# An antibody Fv against a Trichophyton cyanovirin-N domain protein

The target was a cyanovirin-N domain-containing protein from Trichophyton: MSFHQSAQGVRLEDDHVLVAELRNDNGDYVTARLDLNSVLGNFNGNFSWGERDFSNSACNIRLQFDEAINLPILRATLTTSSGDQVARDVNLAERITNKNGCFELQ

The starting Fv, its heavy (HC) and light (LC) chains each numbered sequentially, was: VH: EVQLVESGGGLVQPGGSLRLSCAASGYNIRLWSMHWVRQAPGKGLEWVARVDPKRGETSYNQKFKGRFTLSVDNSKNTAYLQMNSLRAEDTAVYYCAREFFEWWGQGTLVTVSS VL: DIQMTQSPSSLSASVGDRVTITCRSSQSSSSGIVLNFVHWYQQKPGKAPKLLIYTNDKLASGVPSRFSGSGSGTDFTLTISSLQPEDFATYFCSQKYGSHTTFGQGTKVEIK

Computed backbone of the complex, before any changes:
């Protein structure tokens, strides 16, 4: 289902590449990568799934694991169409799953 | 306010070349990708190409393979569409549009005719 | 490769009518990632297109609430709940797959 419950070492590389060791069907953890710029955009200061290149118009990008909720939250400051800077977040687990050691979108 | 202005259209003979410009104002062109879309007289919209000006990545409609090239001059906040080996069927109004097609230019007419 | 087929290609309607335009995607499971749904645009003669609906059902800034979008799978719909004089125009859909975009062929809405 959601990838974070069967993952280790969840992190971002280069501000936009999601990397983790995902448990596969054999119980082994294998390294998986997903470029979030291929699946997320910034539409007027909001994260938008199914768009691209969110990091081009973002700063202060980090992945925070919220221990109280146990969710992989991507946080960033996004630039709006008018040039304003707004803090936003998105729960990566809402669309990203672990399928046999690979990231998959649903 | 965000504004996109195309220029460089005109009359050109078959086999000729033309470079279109899309000048952006009201935002930094590096922040969002730019599309080119064309519309032949009385016809629908046809996606031509996309450039990510920050990463330098380009994507093209396969129909234009090898004839059209995008580039960006970030210092001028401007994207360019170089069109080579032009044909009569390339006659159209050419628009630039921002990543989500939420902002469009007014278009520049390219006429390929002898 | 994704193709978008709109229907109808044209229609005649009166002010106040409810208008429905559909867009069908040729979406293939073996194609690249198709994460975007359908976007809708309005174009008036001699003008650039204007974004109306993005991501199936979200209204673009400044678009009146009489416009709405819906759909799932391969079938998508733009609805104008009560047609106004300024709504006589041509409407396009689009879909992205990977870094590519495909537009539908357009639907012309004319005054009856």
């Amino acid at each position: 289902m959601s990838f974070h419950q069967s993952a280790q070492g969840v992190r971002l590389e280069d501000d936009h590449v999601l990397v983790a060791e995902l448990r596969n069907d054999n119980g082994d953890y294998v390294t998986a990568r997903l470029d979030l710029n291929s699946v997320l955009g910034n539409f007027n200061g909001n994260f938008s799934w199914g768009e691209r290149d969110f990091s081009n118009s973002a700063c202060n990008i980090r992945l925070q694991f919220d221990e109280a909720i146990n969710l992989p939250i991507l946080r960033a400051t996004l630039t709006t169409s008018s040039g304003d800077q707004v803090a936003r977040d998105v729960n990566l687990a809402e669309r990203i799953t672990n399928k046999n050691g690979c990231f998959e979108l649903q | 306010e965000v504004q996109l202005v195309e220029s460089g259209g005109g009359l050109v003979q078959p086999g000729g070349s033309l470079r279109l410009s899309c000048a952006a104002s009201g935002y930094n062109i590096r922040l969002w990708s730019m599309h080119w879309v064309r519309q032949a007289p009385g016809k629908g919209l046809e996606w031509v190409a996309r450039v990510d000006p920050k990463r330098g990545e380009t994507s093209y409609n396969q129909k234009f393979k090898g004839r059209f090239t995008l580039s960006v001059d970030n210092s001028k906040n401007t994207a360019y569409l170089q069109m080579n080996s032009l044909r009569a069927e390339d006659t159209a109004v050419y628009y630039c549009a921002r990543e989500f097609f939420e902002w469009w230019g007014q278009g520049t007419l390219v006429t390929v005719s002898s | 490769d994704i193709q978008m087929t709109q229907s109808p290609s044209s229609l005649s309607a009166s002010v106040g009518d409810r208008v429905t335009i559909t867009c069908r995607s040729s979406q293939s499971s073996s194609s690249g990632i198709v994460l975007n749904f359908v976007h809708w645009y309005q174009q008036k003669p001699g003008k650039a297109p204007k974004l109306l609906i993005y991501t199936n059902d979200k209204l673009a800034s400044g678009v009146p609430s009489r416009f709405s979008g819906s759909g799932s799978g391969t079938d998508f719909t733009l609805t104008i709940s009560s047609l106004q004089p300024e709504d006589f125009a041509t409407y396009f859909c689009s879909q992205k797959y990977g870094s590519h975009t495909t537009f539908g062929q357009g639907t012309k809405v004319e005054i009856k």

All structures and outcomes here were computed rather than measured, so each statement about binding is a prediction.

## The HC CDR3 loop and the light chain

The first candidate, HC Trp103Tyr, was expected to bind about as well as the starting design, which remained the running best. At the end of CDR3, tryptophan and tyrosine alike only grazed target Ser81, so the choice of aromatic ring probably mattered little.

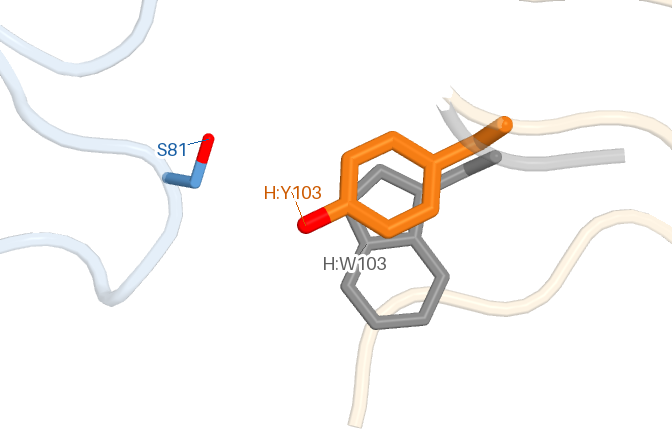
HC Trp103Tyr is shown beside target Ser81, with the old side chain gray, the new one orange and the target blue. Only one of the repeated predictions is pictured each time, with dashes for its possible hydrogen bonds; the text follows the consensus of the predictions, so the two can differ.

HC Arg30Lys + HC Glu99Lys + LC Tyr54Val + LC Thr55Ile was expected to be a much weaker binder. It could not be placed reliably on the target, leaving only the old contacts to interpret. HC Arg30 and LC Thr55 had made glancing contacts, while LC Tyr54, in the framework, had rested against target Phe43. HC Glu99 had lain near target Glu51 and Asp53, where a positive charge might seem attractive. Any such benefit failed to rescue the combination, and no single swap could be blamed.

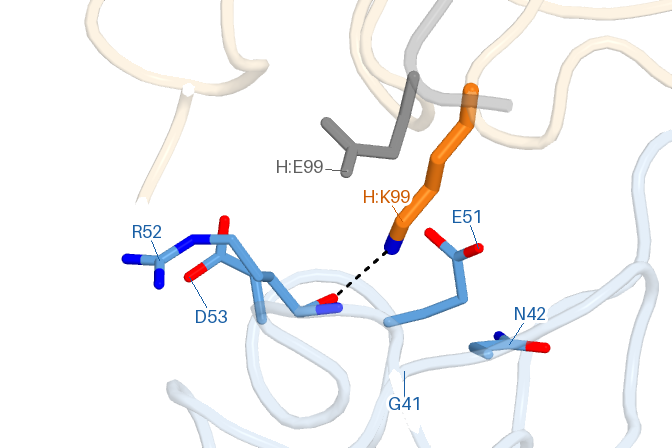
HC Glu99Lys is shown with target Gly41, Asn42, Glu51, Arg52 and Asp53.

With LC Ser30Asn + LC Asn36Ser, the Fv was expected to be a stronger binder, and it became the running best. Neither CDR1 position touched the target consistently before or after, so the contacts did not explain the gain. An effect on loop shape was possible.

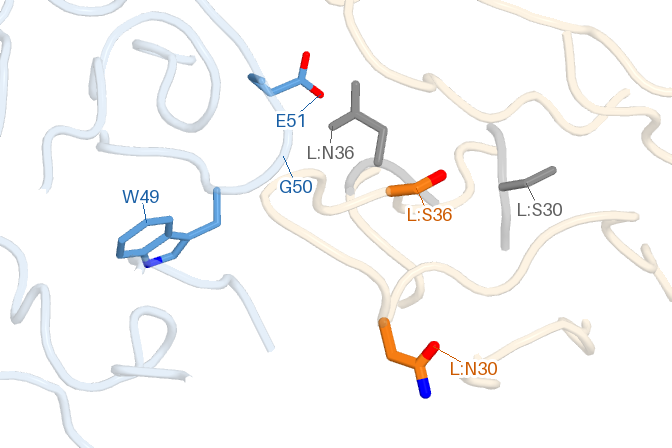
LC Ser30Asn and LC Asn36Ser are shown with target Trp49, Gly50 and Glu51.

## The heavy chain at target Asp53 and Phe43

HC Arg55Ile gave a candidate expected to be a far weaker binder than the new running best. The CDR2 arginine had formed a salt bridge with target Asp53. Isoleucine offered neither a charge nor a side-chain hydrogen bond to this polar patch, which may be why no dependable bound structure emerged.

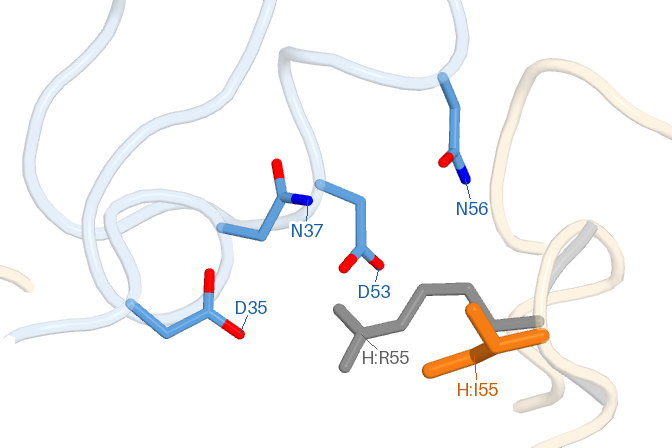
HC Arg55Ile is laid onto the earlier design's pose, with target Asp35, Asn37, Asp53 and Asn56.

A much weaker binder was also expected from HC Phe100Leu + LC Thr55Val. The HC Phe100 ring had packed against target Gly41, Asn42, Phe43 and Glu51, whereas LC Thr55 had merely brushed target Ser48 and Trp49. Losing the broad, flat ring seemed the likelier cause, but the swaps were not separated and the new binding geometry was uncertain.

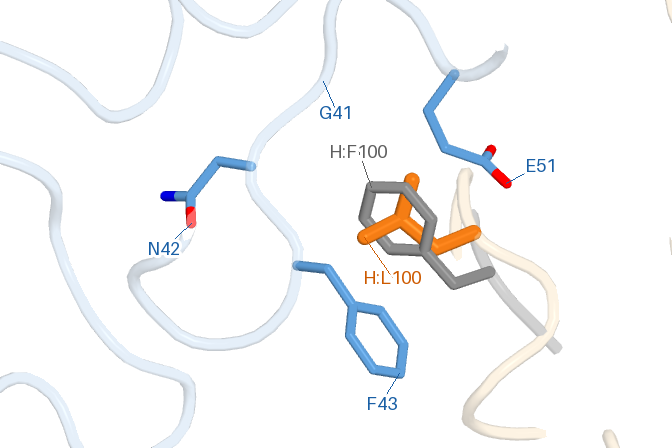
HC Phe100Leu is shown with target Gly41, Asn42, Phe43 and Glu51.

The charge reversal HC Asp52Lys was expected to make a far weaker binder. The aspartate had hydrogen-bonded to target Asn56 while sitting close to the like charge of target Asp53. Lysine might have relieved that repulsion, yet the candidate had no convincing placement. Perhaps the long side chain lost the hydrogen bond or crowded a loop already rich in positive charge.

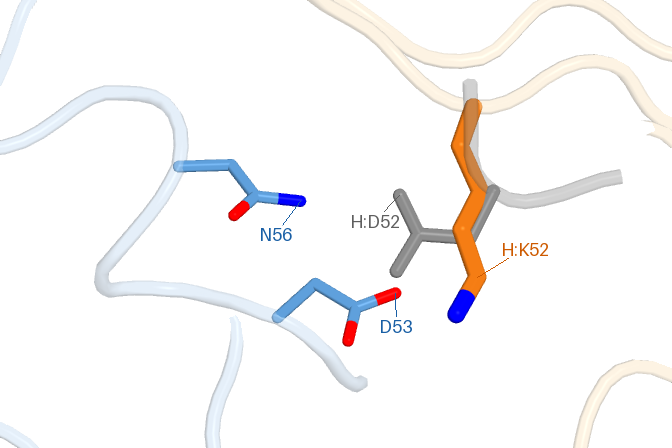
HC Asp52Lys is shown beside target Asp53 and Asn56.

## The LC CDR1 loop and the target's C-terminal end

LC Ser31Thr was expected to be a stronger binder and was carried forward as the running best. Neither residue had a lasting contact with the target. The branched threonine may have restricted the loop's motion, although the contacts at this position offered no explanation.

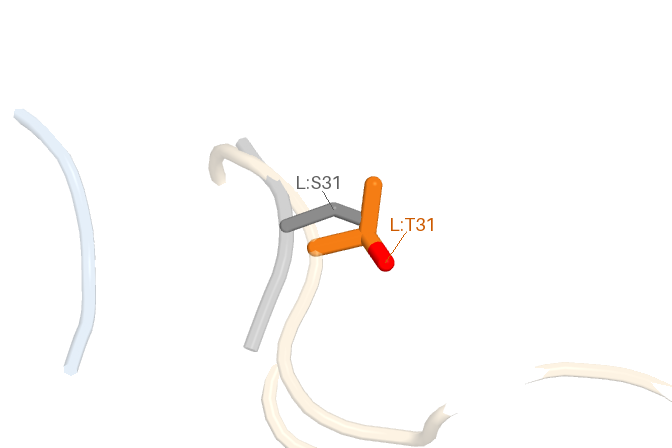
LC Ser31Thr is shown with no target residue near enough to be drawn.

Next along the loop, LC Gly32Leu + LC Ile33Thr was expected to yield a much weaker binder. LC Gly32 had shared a backbone-to-backbone hydrogen bond with target Leu105, whereas leucine only skimmed target Glu104. Threonine gave up the light contacts of LC Ile33 with target Val39, Phe103 and Leu105. The unchanged LC Leu35 also lost its packing against target Trp49 and Arg95. This suggested a shifted loop, possibly because glycine permits backbone angles that leucine resists.

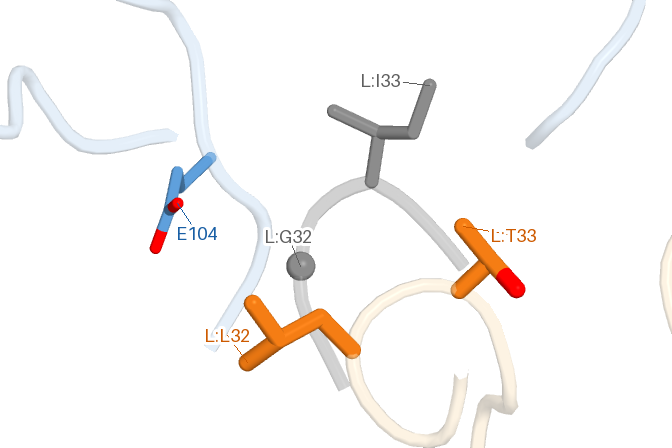
LC Gly32Leu and LC Ile33Thr are shown with target Glu104, the old binder laid onto the new pose.

## The target surface from Trp49 to Ser57

The candidate HC Leu31Phe + HC Asp52Thr + LC Asn30Gln + LC Val34Gly was expected to be a far weaker binder. The HC swaps altered residues that had packed against target Ser57 and hydrogen-bonded to target Asn56, respectively. LC Asn30 had made no stable contact, and LC Val34 had just reached target Leu105. Without a trustworthy model of the new complex, the cause remained open.

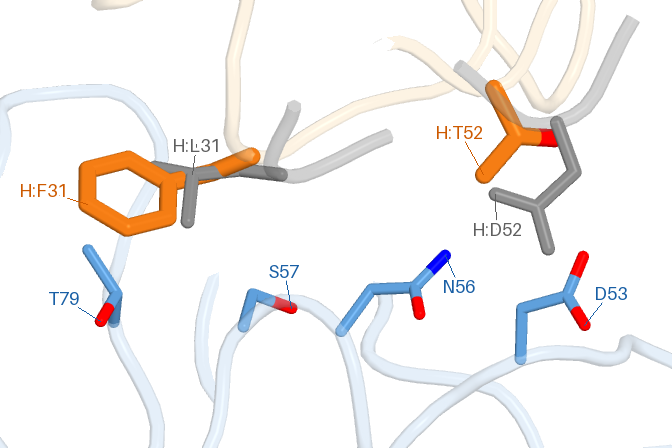
HC Leu31Phe and HC Asp52Thr are shown with target Asp53, Asn56, Ser57 and Thr79.

For HC Gly26Asn + LC Phe37Ser + LC Lys96Arg + LC Gly98Leu, the expectation was a weaker binder. LC Phe37 had packed against target Trp49, Gly50 and Arg95, and serine replaced that with a hydrogen bond to target Glu51. In CDR3, LC Arg96 kept the lysine's packing and salt bridge with target Glu51 and added hydrogen bonds to the backbone of target Gly50 and Glu51, but it also lay against the positive target Arg52. The other swapped positions stayed peripheral. The new polar contacts may not have repaid the lost aromatic packing.

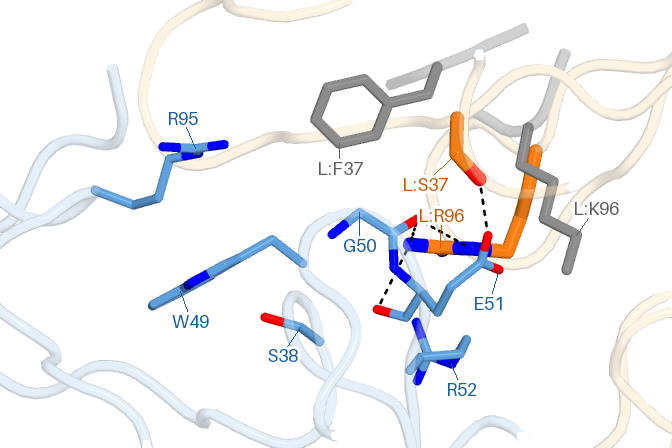
LC Lys96Arg and LC Phe37Ser are shown with target Trp49, Gly50, Glu51, Arg52 and Arg95.

HC Leu31Gln + HC Arg98Lys + HC Phe100Leu + LC Leu35Phe was expected to be a much weaker binder. Every swap altered a contact residue. HC Leu31 had met target Ser57, HC Arg98 had hydrogen-bonded to target Ser81, and HC Phe100 had covered the patch around target Phe43. LC Leu35 had fitted among target Trp49, Gly50, Arg95 and Leu105, where a rigid ring might not fit. The bound arrangement was unresolved, as was each swap's share of the loss.

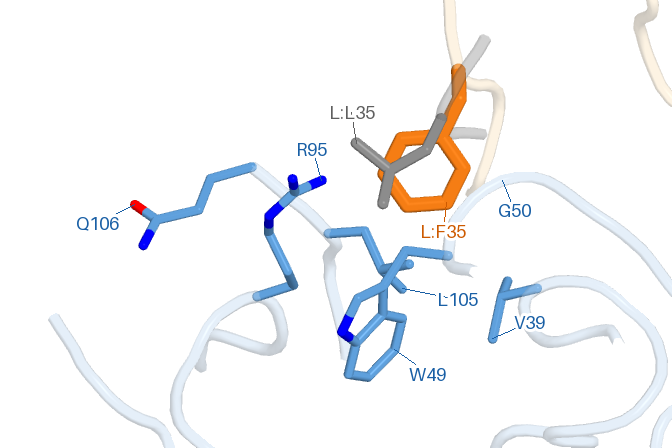
LC Leu35Phe is shown with target Val39, Trp49, Gly50, Arg95, Leu105 and Gln106.

Tried alone, LC Lys96Arg was expected to produce a far weaker binder. Arginine retained the salt bridge with target Glu51 but packed against the like-charged target Arg52 instead, this time without bonding to the target backbone. Elsewhere, HC Leu31 gained contact with target Thr79, while the hydrogen bonds from HC Ser33 to target Asp53 and from LC Gly32 to target Leu105 disappeared. A swap that conserved charge had apparently disturbed other loops.

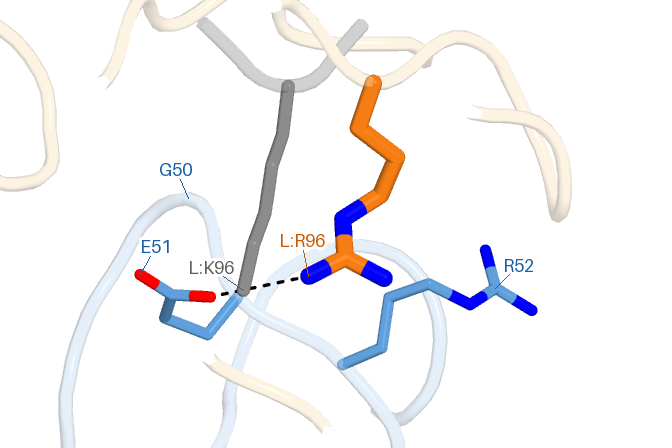
LC Lys96Arg is shown beside target Gly50, Glu51 and Arg52.

The pair HC Leu31Asn + LC Leu35Glu was expected to be a much weaker binder as well. Both swaps replaced a packing leucine with a polar residue, and no reliable complex was obtained. Burying a carboxylate between target Trp49 and Leu105 would plausibly be costly, even with target Arg95 nearby, though the HC swap beside target Ser57 may have contributed.

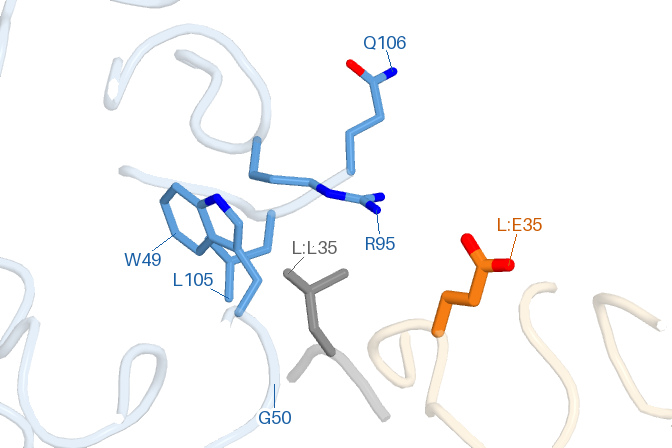
LC Leu35Glu is laid onto the earlier design's pose, with target Trp49, Gly50, Arg95, Leu105 and Gln106.

## The light chain at target Glu51 and Leu105

HC Met34Leu + HC Pro53Ala + LC Asn30Val + LC Lys96Arg was expected to be a stronger binder, and all four swaps entered the running best. Neither HC position had a persistent target contact. LC Val30, unlike the asparagine, packed against target Leu105 and Gln106. LC Arg96 lost the salt bridge but hydrogen-bonded to the backbone of target Gly50 and Glu51, packing against target Glu51 and, despite its charge, Arg52. LC His39 also gained a hydrogen bond to target Glu51, and LC Leu51 met target Phe43. Since the arginine had fared badly alone, its value seemed to depend on the accompanying swaps, none of which could be credited separately.

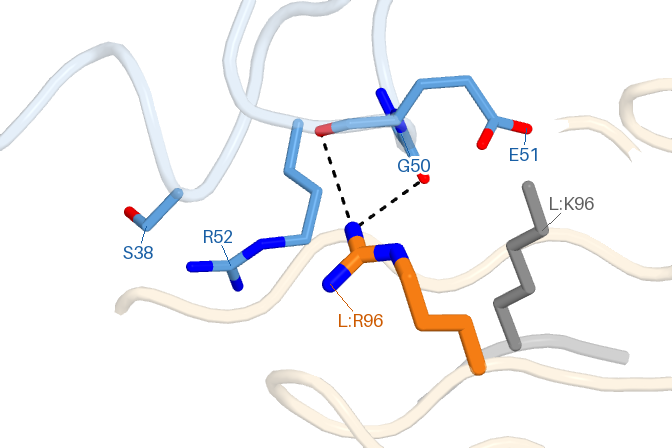
LC Lys96Arg is shown with target Ser38, Gly50, Glu51 and Arg52.

Against that design, HC Gly26Glu + LC Val34Asp + LC Tyr54Leu + LC Gly98Ser was expected to be a far weaker binder. LC Leu54 still packed against target Phe43, and HC Glu26 remained marginal, but LC Ser98 lacked the glycine's backbone hydrogen bond to target Arg52. LC Asp34 lost the valine's faint contact with target Leu105, LC Val30 left target Leu105 and Gln106, and LC Leu35 left target Trp49. The added charge may have unsettled this largely nonpolar part of CDR1.

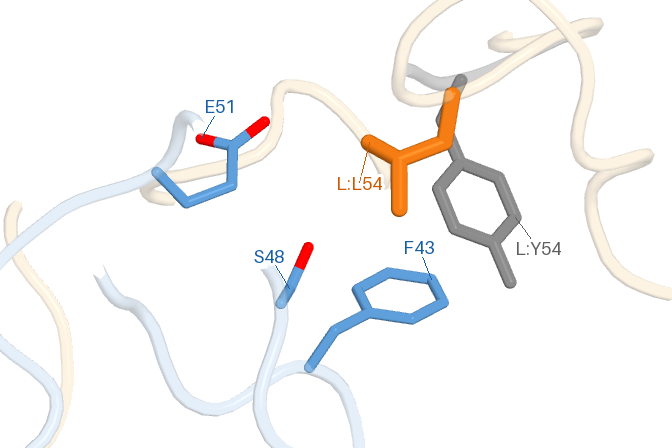
LC Tyr54Leu is shown with target Phe43, Ser48 and Glu51.

From HC Glu99Pro + LC Arg96Lys, a much weaker binder was expected. Proline removed a negative charge near target Asp53, but the neighboring HC Phe100 moved off target Gly41 and Asn42 and onto Ser48. The restored lysine lacked the arginine's backbone hydrogen bonds while staying near target Arg52, and LC Val30 lost its packing with target Leu105. A constrained HC loop, the missing bonds or both could have outweighed any relief from repulsion.

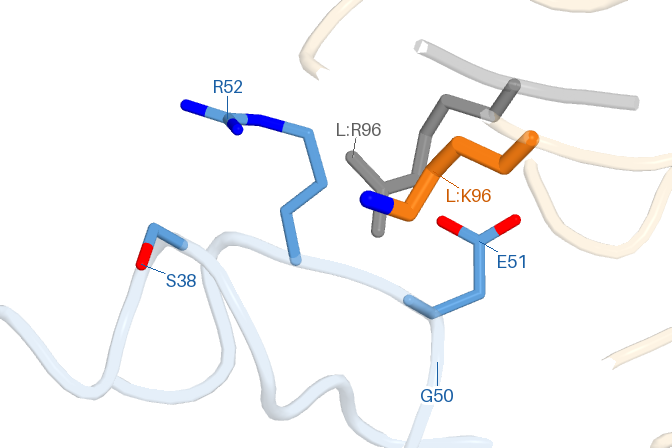
LC Arg96Lys is shown with target Ser38, Gly50, Glu51 and Arg52.

## The HC CDR2 loop at target Asn56

HC Asp52Asn was expected to be a weaker binder, leaving the running best unchanged. Locally the swap looked favorable, since the amide kept the hydrogen bond to target Asn56 and replaced repulsion from target Asp53 with another. The HC Arg30 backbone also bonded to target Asn56. However, HC Arg55 lost its bond to that residue, HC Glu57 came near the like charge of target Asp53, and LC Val30 no longer packed against target Leu105. The aspartate may have helped organize its basic loop, an inference also consistent with the lysine and threonine candidates.

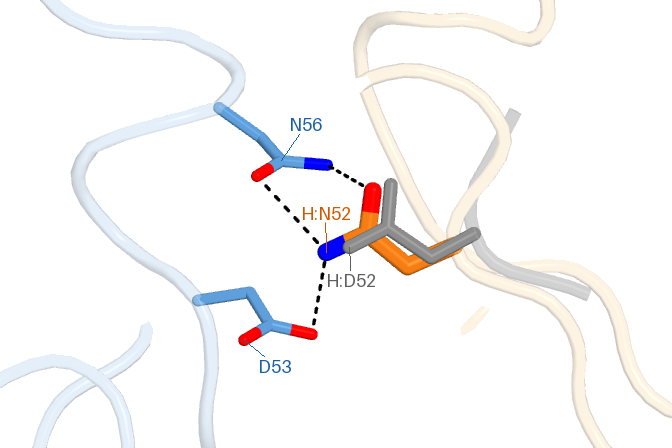
HC Asp52Asn is shown beside target Asp53 and Asn56.

## The whole interface

The overall best design carried HC Met34Leu + HC Pro53Ala + LC Ser30Val + LC Ser31Thr + LC Asn36Ser + LC Lys96Arg. It was expected to be a far stronger binder than the start, and its interface was modeled with confidence.

Its sequence was: VH: EVQLVESGGGLVQPGGSLRLSCAASGYNIRLWSLHWVRQAPGKGLEWVARVDAKRGETSYNQKFKGRFTLSVDNSKNTAYLQMNSLRAEDTAVYYCAREFFEWWGQGTLVTVSS VL: DIQMTQSPSSLSASVGDRVTITCRSSQSSVTGIVLSFVHWYQQKPGKAPKLLIYTNDKLASGVPSRFSGSGSGTDFTLTISSLQPEDFATYFCSQRYGSHTTFGQGTKVEIK

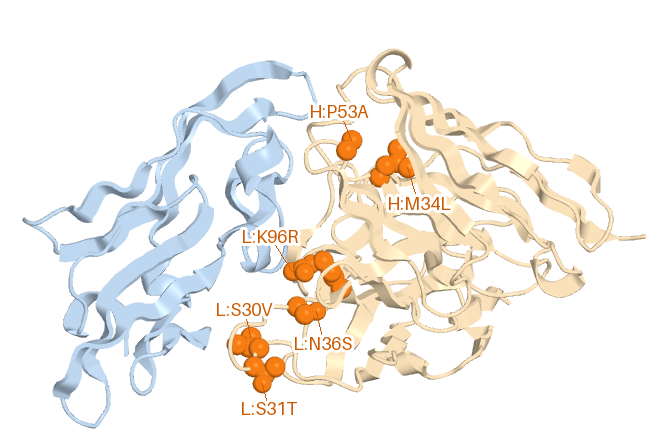
The final complex is shown with the target pale blue, the binder pale orange and the side chains that differ from the start as orange spheres.

On the heavy chain, the predictions favored an aromatic HC Phe100 over target Gly41 to Phe43, with HC Leu31 and Trp32 packed against target Ser57 and HC Arg98 bonded to target Ser81. Around target Asp53 and Asn56, they favored a polar network of HC Arg50, Asp52 and Arg55.

On the light chain, they favored nonpolar side chains at LC 30, 33, 35 and 37 across the surface bearing target Trp49 and Leu105, with LC Gly32 supplying a backbone hydrogen bond. LC Leu51 and Tyr54 covered target Phe43. Arginine at LC 96 was favored only in a combination where it reached the target backbone and the CDR1 packing was preserved.

The predictions argued against replacing HC Asp52, making HC Arg55 nonpolar, and combinations that shrank HC Phe100 or put polar residues into the nonpolar face of LC CDR1. They also discouraged removing a charge simply because it faced a like one, since every candidate that replaced HC Asp52 or Glu99 was expected to be a weaker binder.